# Nanobody variants against a DUF4262 domain protein

The target was a DUF4262 domain-containing protein from Gammaproteobacteria.

Target sequence: MSDVMGKVEDDIKKHGWHVLSVFSKDAPSFSYSIGFTETLDHPEIIMSGLDTSLMHSLINDIGQLIRNGQRFTNNQLSEEVIKGYPVKFSKISELNKEEYLRAAVSIYSIEKFDALQCIWPDKEGKFQEESNTAQEVLS

Starting nanobody (numbered sequentially, not by an antibody scheme): EVQLVESGGGLVQPGGSLTLSCAASGFTDDDYNMAWYRQAPGKKRELVAFIFSNGYIKYMDSVKGRFTISRDNAKNSVYLQMNSLRAEDTAVYYCAAVTYGSLDFSWGQGTLVTVSS

A model of the two together, with the target as the first chain:
């Protein structure tokens, strides 16, 4: 944990944020940003249910979009994260912040940051419980 | 059932090039994303390149600028052009197709790429 936290802090200093991936055998893997709050004045971003390398790359893209002036808010759709393919941003509950974004909670305290989930749709364009996606929706 | 057959692997010297091909069959009218993954001995399988059904592409950082993924939807094929190969690119390369609604990947058998002098 302390070695991981040192890497996180170094990445924030050098690059503006860190992307942490959490692997699970029995549940969808997830990845989230640490540092959007501090360097971009923006909620952290979490993704679930895709390959972790892909989620890492997409969260970095979101960071660059925010750095270049975009802002994402609850219930917002965007086709700029995956060009031409809509994703939806959804605020996550305080319980899910505590359970999933543990490193960010450790660095910032739970009350000092917000988080949004970047939700990808099924092939029919549906989000959340109406779809059969592998992702775990955290509202 | 989607079936994926890779070809093009082999032995190549550092700095060399290879083109991997993957022929897919059994697709329905559903949209599929396609990808190349690789697995080096003793390592986890890792993403190399991912191409969405709409043509949007993501690369692993270590291959960006050296590898190019492309797809030919008329032939149900995906390709990986690998240039400037390095010893660390040695791995079994897998073609994959991913449907929405789950992490339900369809995988090929793999094709071995060995980069050695």
């Amino acid at each position: 944990m302390s070695d991981v936290m040192g890497k996180v802090e170094d990445d924030i200093k050098k690059h503006g944020w860190h992307v942490l991936s959490v692997f699970s055998k029995d549940a969808p893997s997830f990845s989230y940003s640490i540092g959007f709050t501090e360097t971009l004045d923006h909620p952290e971003i979490i993704m679930s249910g895709l390959d972790t390398s892909l989620m890492h790359s997409l969260i970095n893209d979101i960071g660059q979009l925010i750095r270049n002036g975009q802002r994402f808010t609850n219930n917002q759709l965007s086709e700029e994260v995956i060009k031409g393919y809509p994703v939806k941003f959804s605020k996550i509950s305080e319980l899910n912040k505590e359970e999933y974004l543990r490193a960010a909670v450790s660095i910032y305290s739970i009350e000092k940051f917000d988080a949004l989930q970047c939700i990808w749709p099924d092939k029919e364009g549906k989000f959340q419980e109406e779809s059969n996606t592998a992702q775990e929706v955290l509202s | 059932e989607v079936q994926l057959v890779e070809s093009g692997g082999g032995l190549v010297q550092p700095g060399g090039s290879l083109t991997l091909s993957c022929a897919a069959s059994g697709f329905t009218d559903d949209d599929y994303n396609m990808a190349w993954y690789r697995q080096a001995p003793g390592k986890k399988r890792e993403l190399v390149a991912f191409i969405f059904s709409n043509g949007y592409i993501k690369y692993m950082d270590s291959v960006k600028g050296r590898f190019t993924i492309s797809r030919d939807n008329a032939k149900n094929s995906v390709y990986l052009q690998m240039n400037s190969l390095r010893a660390e690119d040695t791995a079994v390369y897998y073609c994959a197709a991913v449907t929405y609604g789950s992490l339900d990947f369809s995988w090929g058998q793999g094709t071995l790429v060995t980069v050695s002098s």

All structures and effects on binding were computed predictions, and none was tested by experiment.

## CDR2 and the neighboring loops

The first mutant carried two changes to the nanobody, F52D and Y100F. In CDR2, F52 had packed against target L54 and I82, while Y100 in CDR3 lay against target Y85, W120, D122 and K123. The mutant scored far below the starting design, which remained the parent sequence. No reliable binding pose emerged. Placing a carboxylate against two aliphatic side chains was a plausible cause, though the two changes could not be separated.

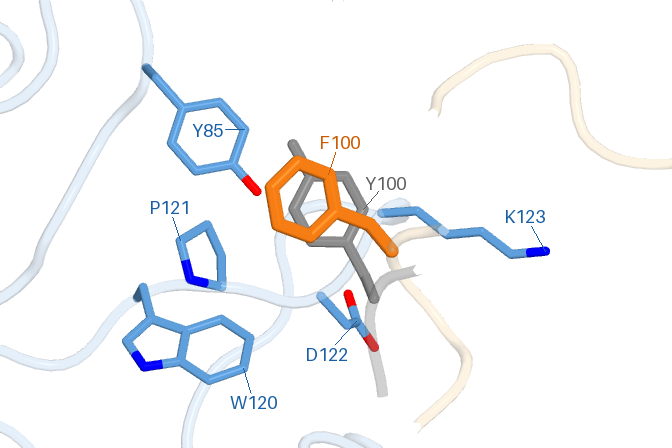
Y100F is laid onto the earlier design's pose, with the old side chain in gray, the new one in orange, and target Y85, W120, P121, D122 and K123 in blue. Dashes in these pictures mark polar contacts in a single prediction; the text counts only contacts that most of the models share.

D30S was paired with F52T. D30 in CDR1 had no lasting contact with the target, whereas F52 covered target L54 and I82. This pair also scored far below the parent sequence, and the nanobody could not be placed with confidence. Both mutants so far had traded the ring at 52 for a small polar group, which suggested that this patch needed hydrophobic bulk.

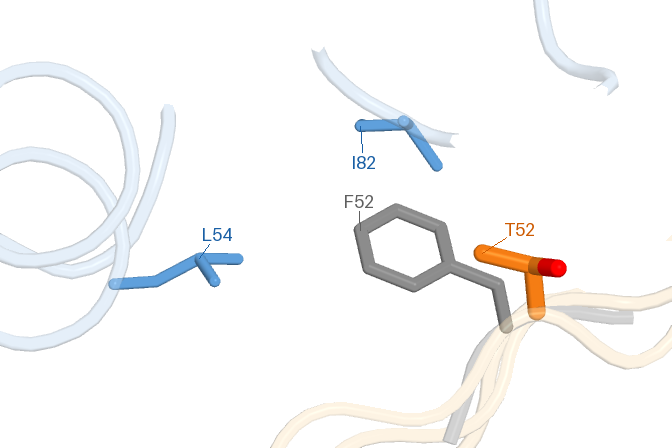
F52T is shown beside target L54 and I82.

The next mutant combined D29F in CDR1 with S53P in CDR2. Neither original residue touched the target consistently. It scored far above the parent sequence, and both changes were carried forward. P53 rested against target Y85, while F29 made no steady contact. Nanobody D31 gained a salt bridge to target K123, although F52 lost its contact with target L54 and G101 lost a backbone hydrogen bond to target A134. Proline may have stiffened CDR2 while offering a nonpolar face to the tyrosine, but an indirect contribution from F29 was also possible.

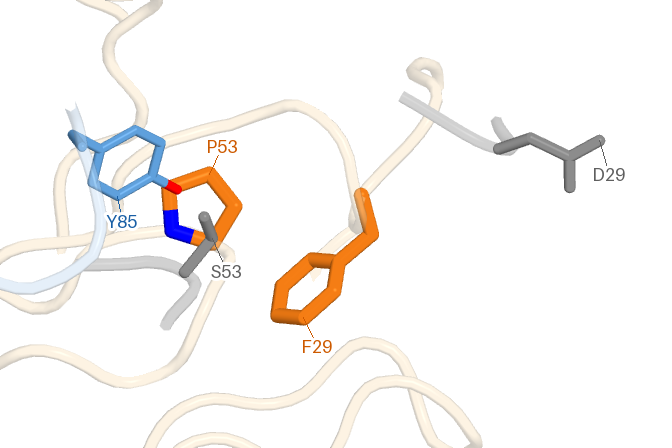
S53P and D29F are shown with target Y85.

D30S was then combined with L103N. D30 still had no steady partner, and L103 in CDR3 lay against target P28. The result scored above the parent sequence and replaced it. S30 made no lasting contact, N103 only grazed target P28, G49 and A134, and nanobody Y100 stopped packing against target Y85. These contacts did not explain the gain.

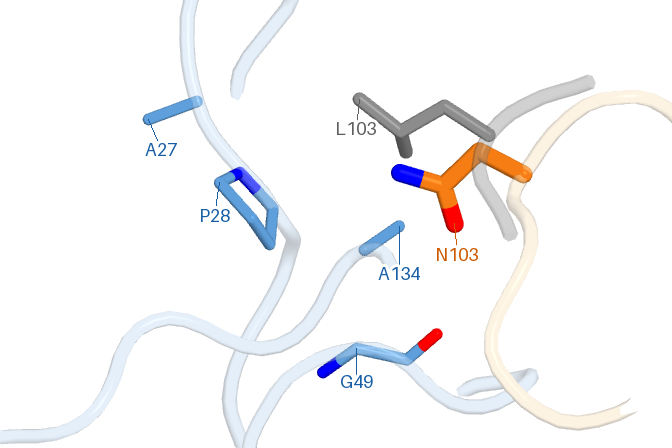
L103N is shown near target A27, P28, G49 and A134.

## The target loops around Y85 and W120

N54M altered a CDR2 residue that hydrogen-bonded to the backbone of target K83, used its own backbone to bond to target Y85, and also packed against that tyrosine. The mutant scored far below the parent sequence. Its pose was too uncertain to read for contacts. Methionine lacks the amide of asparagine, so loss of the bond to the target backbone was a likely reason.

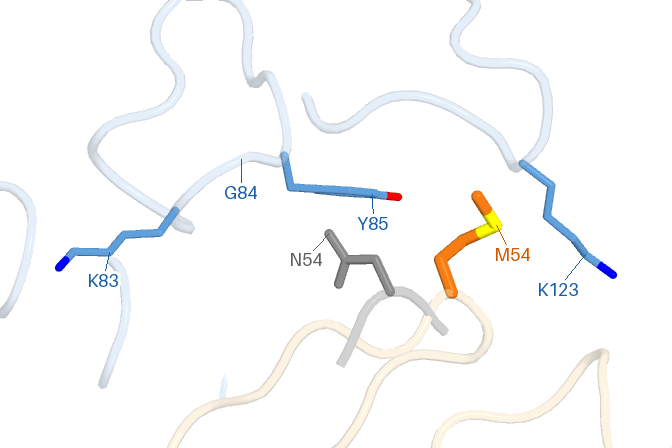
N54M is shown with target K83, G84, Y85 and K123.

In CDR3, Y100K replaced the ring that lay against target W120, P121 and D122. Lysine scored far below the parent's tyrosine. It reached target Y85, D122 and K123 and hydrogen-bonded to the D122 backbone, but no longer packed against W120 or P121. A thin, flexible chain probably covered those rings poorly, and it also brought a positive charge close to target K123.

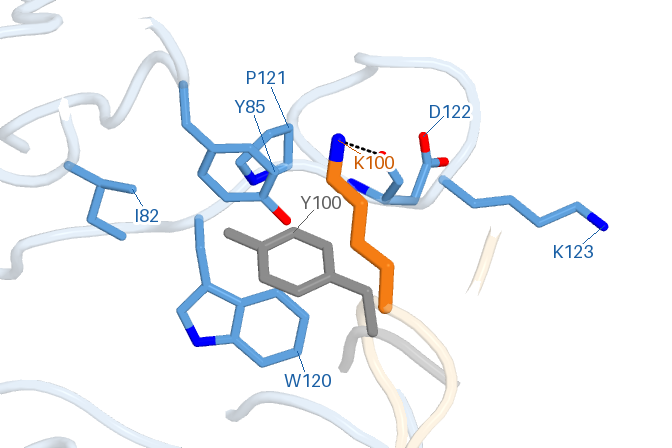
Y100K is shown among target I82, Y85, W120, P121, D122 and K123.

## The target helix and adjacent loops

F50I changed a CDR2 residue that sat against L54 on the target helix. This mutant scored below the parent sequence. I50 still touched the same leucine, while nanobody Y100 gained a hydrogen bond to target Y85 and lost its packing against target P121. The smaller, branched side chain presumably kept the hydrophobic character of the site but filled it less well.

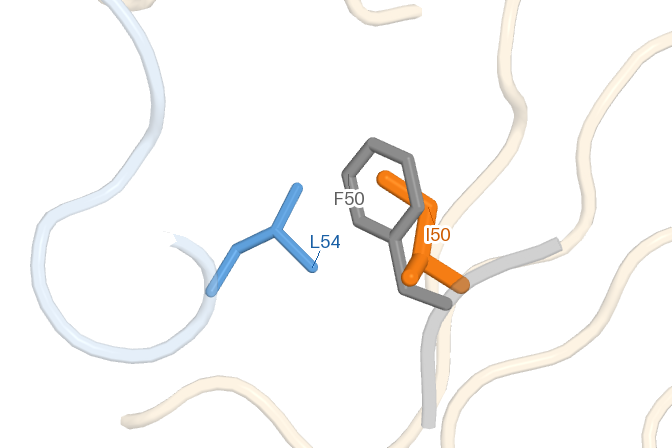
F50I is shown against target L54.

N54G and G101L were made together. N54 held its hydrogen bonds to target K83 and Y85, and G101 in CDR3 only brushed target W120 and A134. The pair scored far below the parent sequence. G54 kept a faint contact with target Y85 and neither hydrogen bond. L101 packed against target D122, and nanobody K58 against target S57. The added packing apparently did not make up for the lost bonds, although a bulky residue at 101 could have carried its own cost.

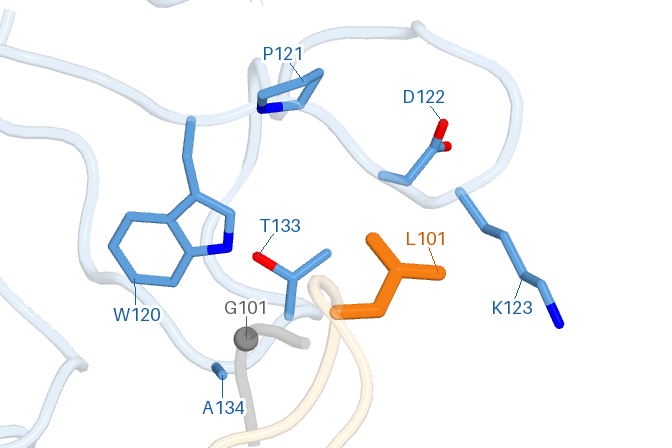
G101L is shown with target W120, P121, D122, K123, T133 and A134.

Another mutant introduced two tyrosines, D31Y and K58Y. D31 in CDR1 was by then only in marginal contact with target K123. K58 in CDR2 engaged the target helix, packing against L54, hydrogen-bonding to S57 and forming a salt bridge with D61. The mutant scored far below the parent sequence and gave no dependable pose. Tyrosine could not replace the charge that paired with target D61, which may have accounted for the drop, but D31Y was not excluded.

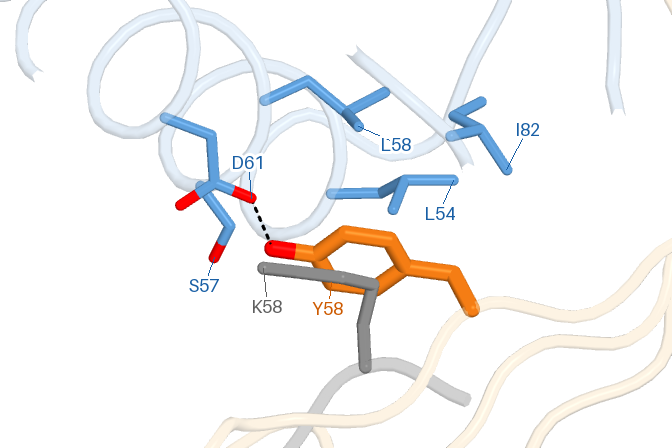
K58Y is shown with target L54, S57, L58, D61 and I82.

## The target loop from I82 to Y85

N54S was combined with Y100F. N54 had bonded to target K83 and Y85, and Y100 had covered target W120, P121 and D122. Together the changes scored far below the parent sequence. S54 packed against target Y85 without either hydrogen bond, and F100 settled against target L50, Y85 and W120. Target L54 gained contact with nanobody F52 and lost it with L47, and nanobody F105 packed against target D51. Serine was probably too short to bond as asparagine did, while the cost of removing the hydroxyl at 100 remained unresolved.

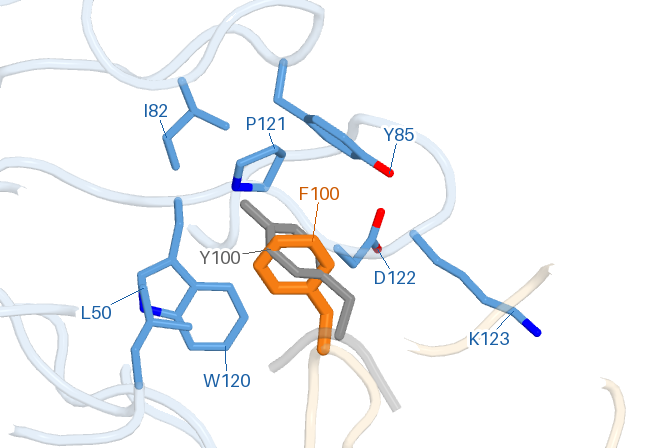
Y100F is shown with target L50, I82, Y85, W120, P121, D122 and K123.

The following mutant carried N54Q and F105Y. The first change lengthened the residue bonded to target K83 and Y85, and the second added a hydroxyl to a CDR3 ring that skimmed target D51. It scored far below the parent sequence. Q54 still lay against target Y85 but made neither hydrogen bond. Y105 remained in slight contact with target D51, and nanobody K58 added packing against target S57. The contacts pointed to position 54 as the likelier cause.

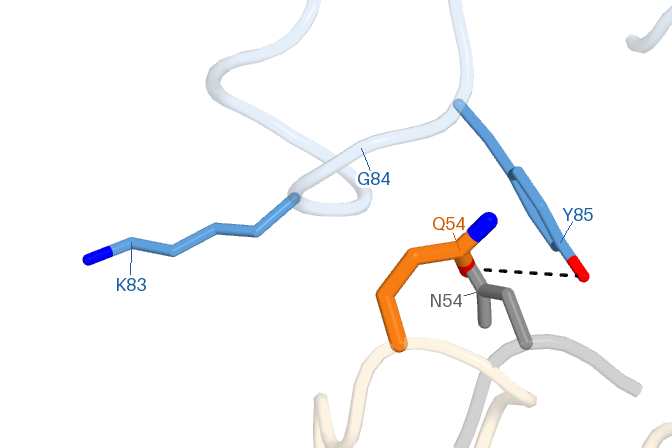
N54Q is shown beside target K83, G84 and Y85.

N54Q was also made alone, again replacing the asparagine that bonded to target K83 and Y85. It scored far below the parent sequence, this time without a trustworthy pose. The glutamine was therefore enough to cause a large predicted loss. Since the amide was retained, the site seemed to depend on its exact reach, with one extra methylene spoiling the geometry.

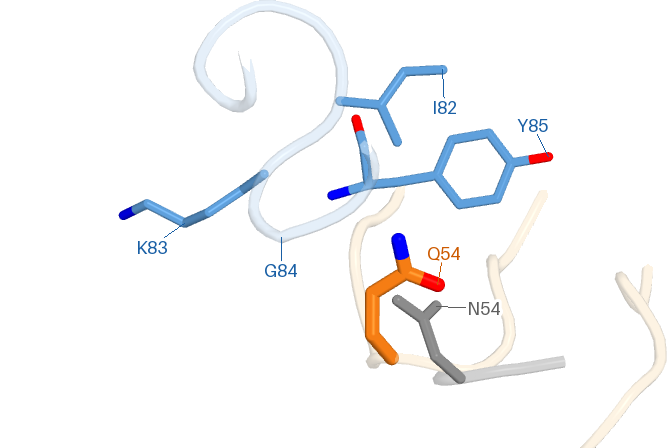
N54Q is shown with target I82, K83, G84 and Y85.

Y56K replaced a CDR2 tyrosine that rested on target I82 and K83. The change scored far below the parent sequence, and the model offered no convincing placement of the nanobody. A flat ring suits isoleucine and the aliphatic stem of a lysine. K56 probably gave up that packing and may also have been repelled by target K83.

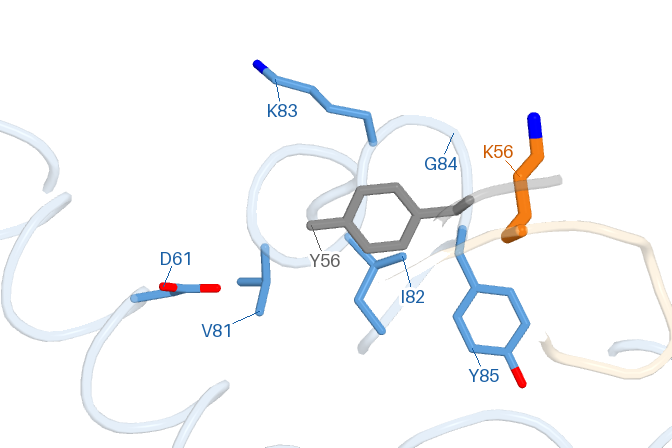
Y56K is shown near target D61, V81, I82, K83, G84 and Y85.

## CDR3 near target K123 and D51

T99E placed a negative charge at a CDR3 position that had no steady contact with the target. The mutant scored far above the parent sequence and became the new parent. E99 made only glancing contact with target K123. Its neighbor Y100 regained packing against target Y85, while framework Y37 lost its packing against target D51. Attraction to the lysine or a better-seated CDR3 could have helped, but E99 formed no salt bridge, and the contacts only partly explained so large a gain.

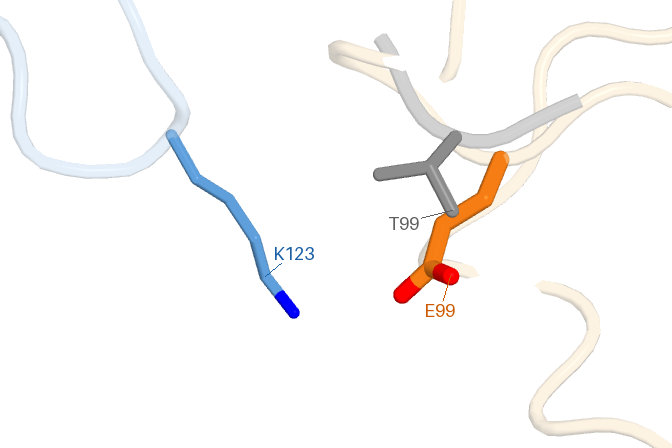
T99E is shown beside target K123.

On this parent, N54T was paired with Y100L. N54 retained its bonds to target K83 and Y85. Y100 now packed against target Y85, W120, P121, D122 and K123 and hydrogen-bonded to the P121 backbone. The double mutant scored far below the parent sequence. T54 merely brushed target K83 and G84, and L100 kept only target Y85 and K123. Nanobody Y37 and K58 added packing against target D51 and S57, respectively, but the backbone bond from G101 to target A134, present again in the parent, was lost. Both changes removed hydrogen bonds and packing, so either could have driven the result.

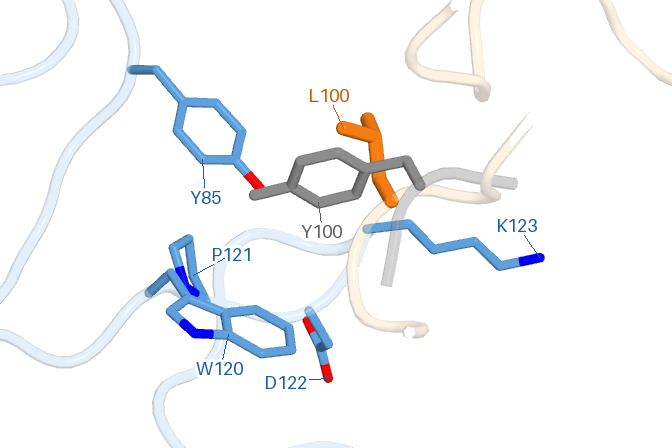
Y100L is shown with target Y85, W120, P121, D122 and K123.

F105G removed the CDR3 ring that lightly touched target D51. Glycine scored below the parent's phenylalanine. G105 had no lasting contact, and nanobody G101 lost its backbone bond to target A134. The ring may have mattered mainly by supporting the shape of CDR3, which a flexible glycine would loosen.

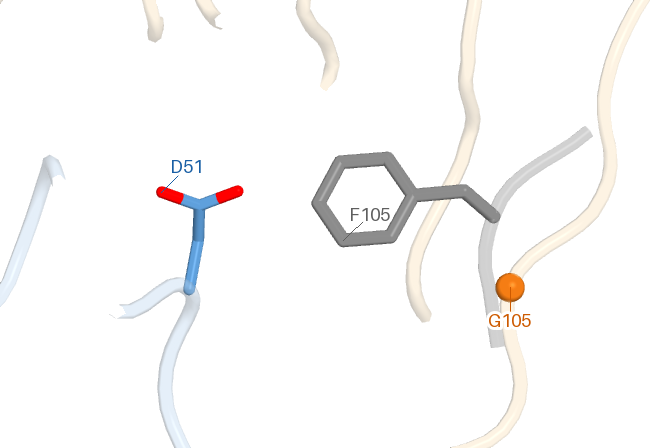
F105G is shown near target D51.

## The charged contacts at target D61 and K123

D31Y was combined with K58T. D31 lay at the edge of contact with target K123, while K58 packed against target L54 and L58, hydrogen-bonded to S57 and paired with D61. This mutant scored far below the parent sequence. T58 packed against target S57 and hydrogen-bonded to D61, without a salt bridge. Nanobody Y56 gained hydrogen bonds to target D61 and the V81 backbone, Y37 packed against target D51, and G101 lost its bond to target A134. Neutral hydrogen bonds may have been a poor substitute for the charge pair. However, both mutants at 58 also carried D31Y, which removed a negative charge near target K123.

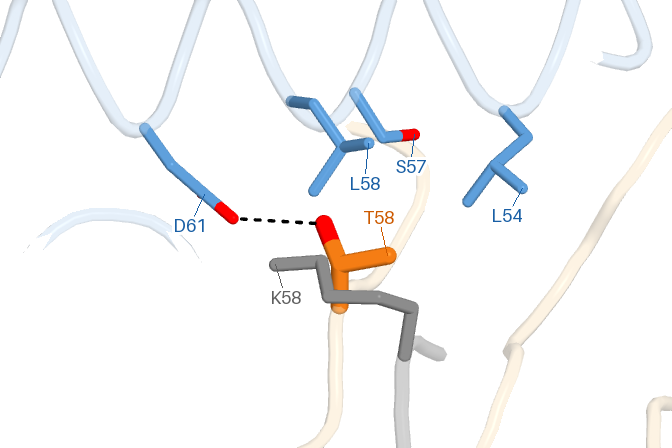
K58T is shown with target L54, S57, L58 and D61.

## The interface as a whole

The best design carried D29F, D30S, S53P, T99E and L103N. It scored far above the starting nanobody, and its interface was predicted with confidence.

Final sequence: EVQLVESGGGLVQPGGSLTLSCAASGFTFSDYNMAWYRQAPGKKRELVAFIFPNGYIKYMDSVKGRFTISRDNAKNSVYLQMNSLRAEDTAVYYCAAVEYGSNDFSWGQGTLVTVSS

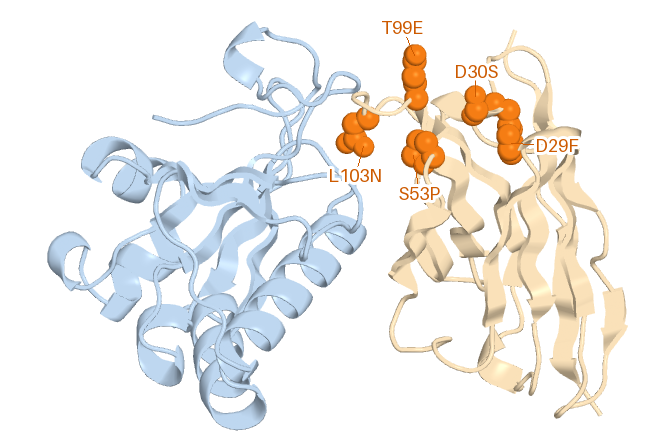
The whole final complex is shown with the target in pale blue, the nanobody in pale orange, and the side chains that differ from the start as orange spheres.

The predictions favored a binder that held the target helix and the nearby loops together. On the loop from target I82 to Y85, they favored asparagine at nanobody position 54 for its hydrogen bonds, flanked by aromatic rings at 52 and 56. Against target W120 to K123 they favored tyrosine at 100, with glutamate at 99 and with glycine at 101 bonding to the backbone of target A134. On the helix, phenylalanine at 50 covered target L54 and lysine at 58 paired with target D61. Framework L47 and M60 added packing around target S53, and Y37 hydrogen-bonded to target D51.

Single changes supported the preferences at nanobody positions 50, 54, 56, 99, 100 and 105. Those at 52, 58 and 101 rested on paired changes, as did the benefit of F29 with P53 and of S30 with N103. For predicted binding, the changes to avoid were replacing N54 even with a similar residue, putting lysine in place of Y56 or Y100, and trimming the rings at 50 or 105. With less certainty, the predictions also disfavored small polar residues at 52 and loss of the positive charge at 58.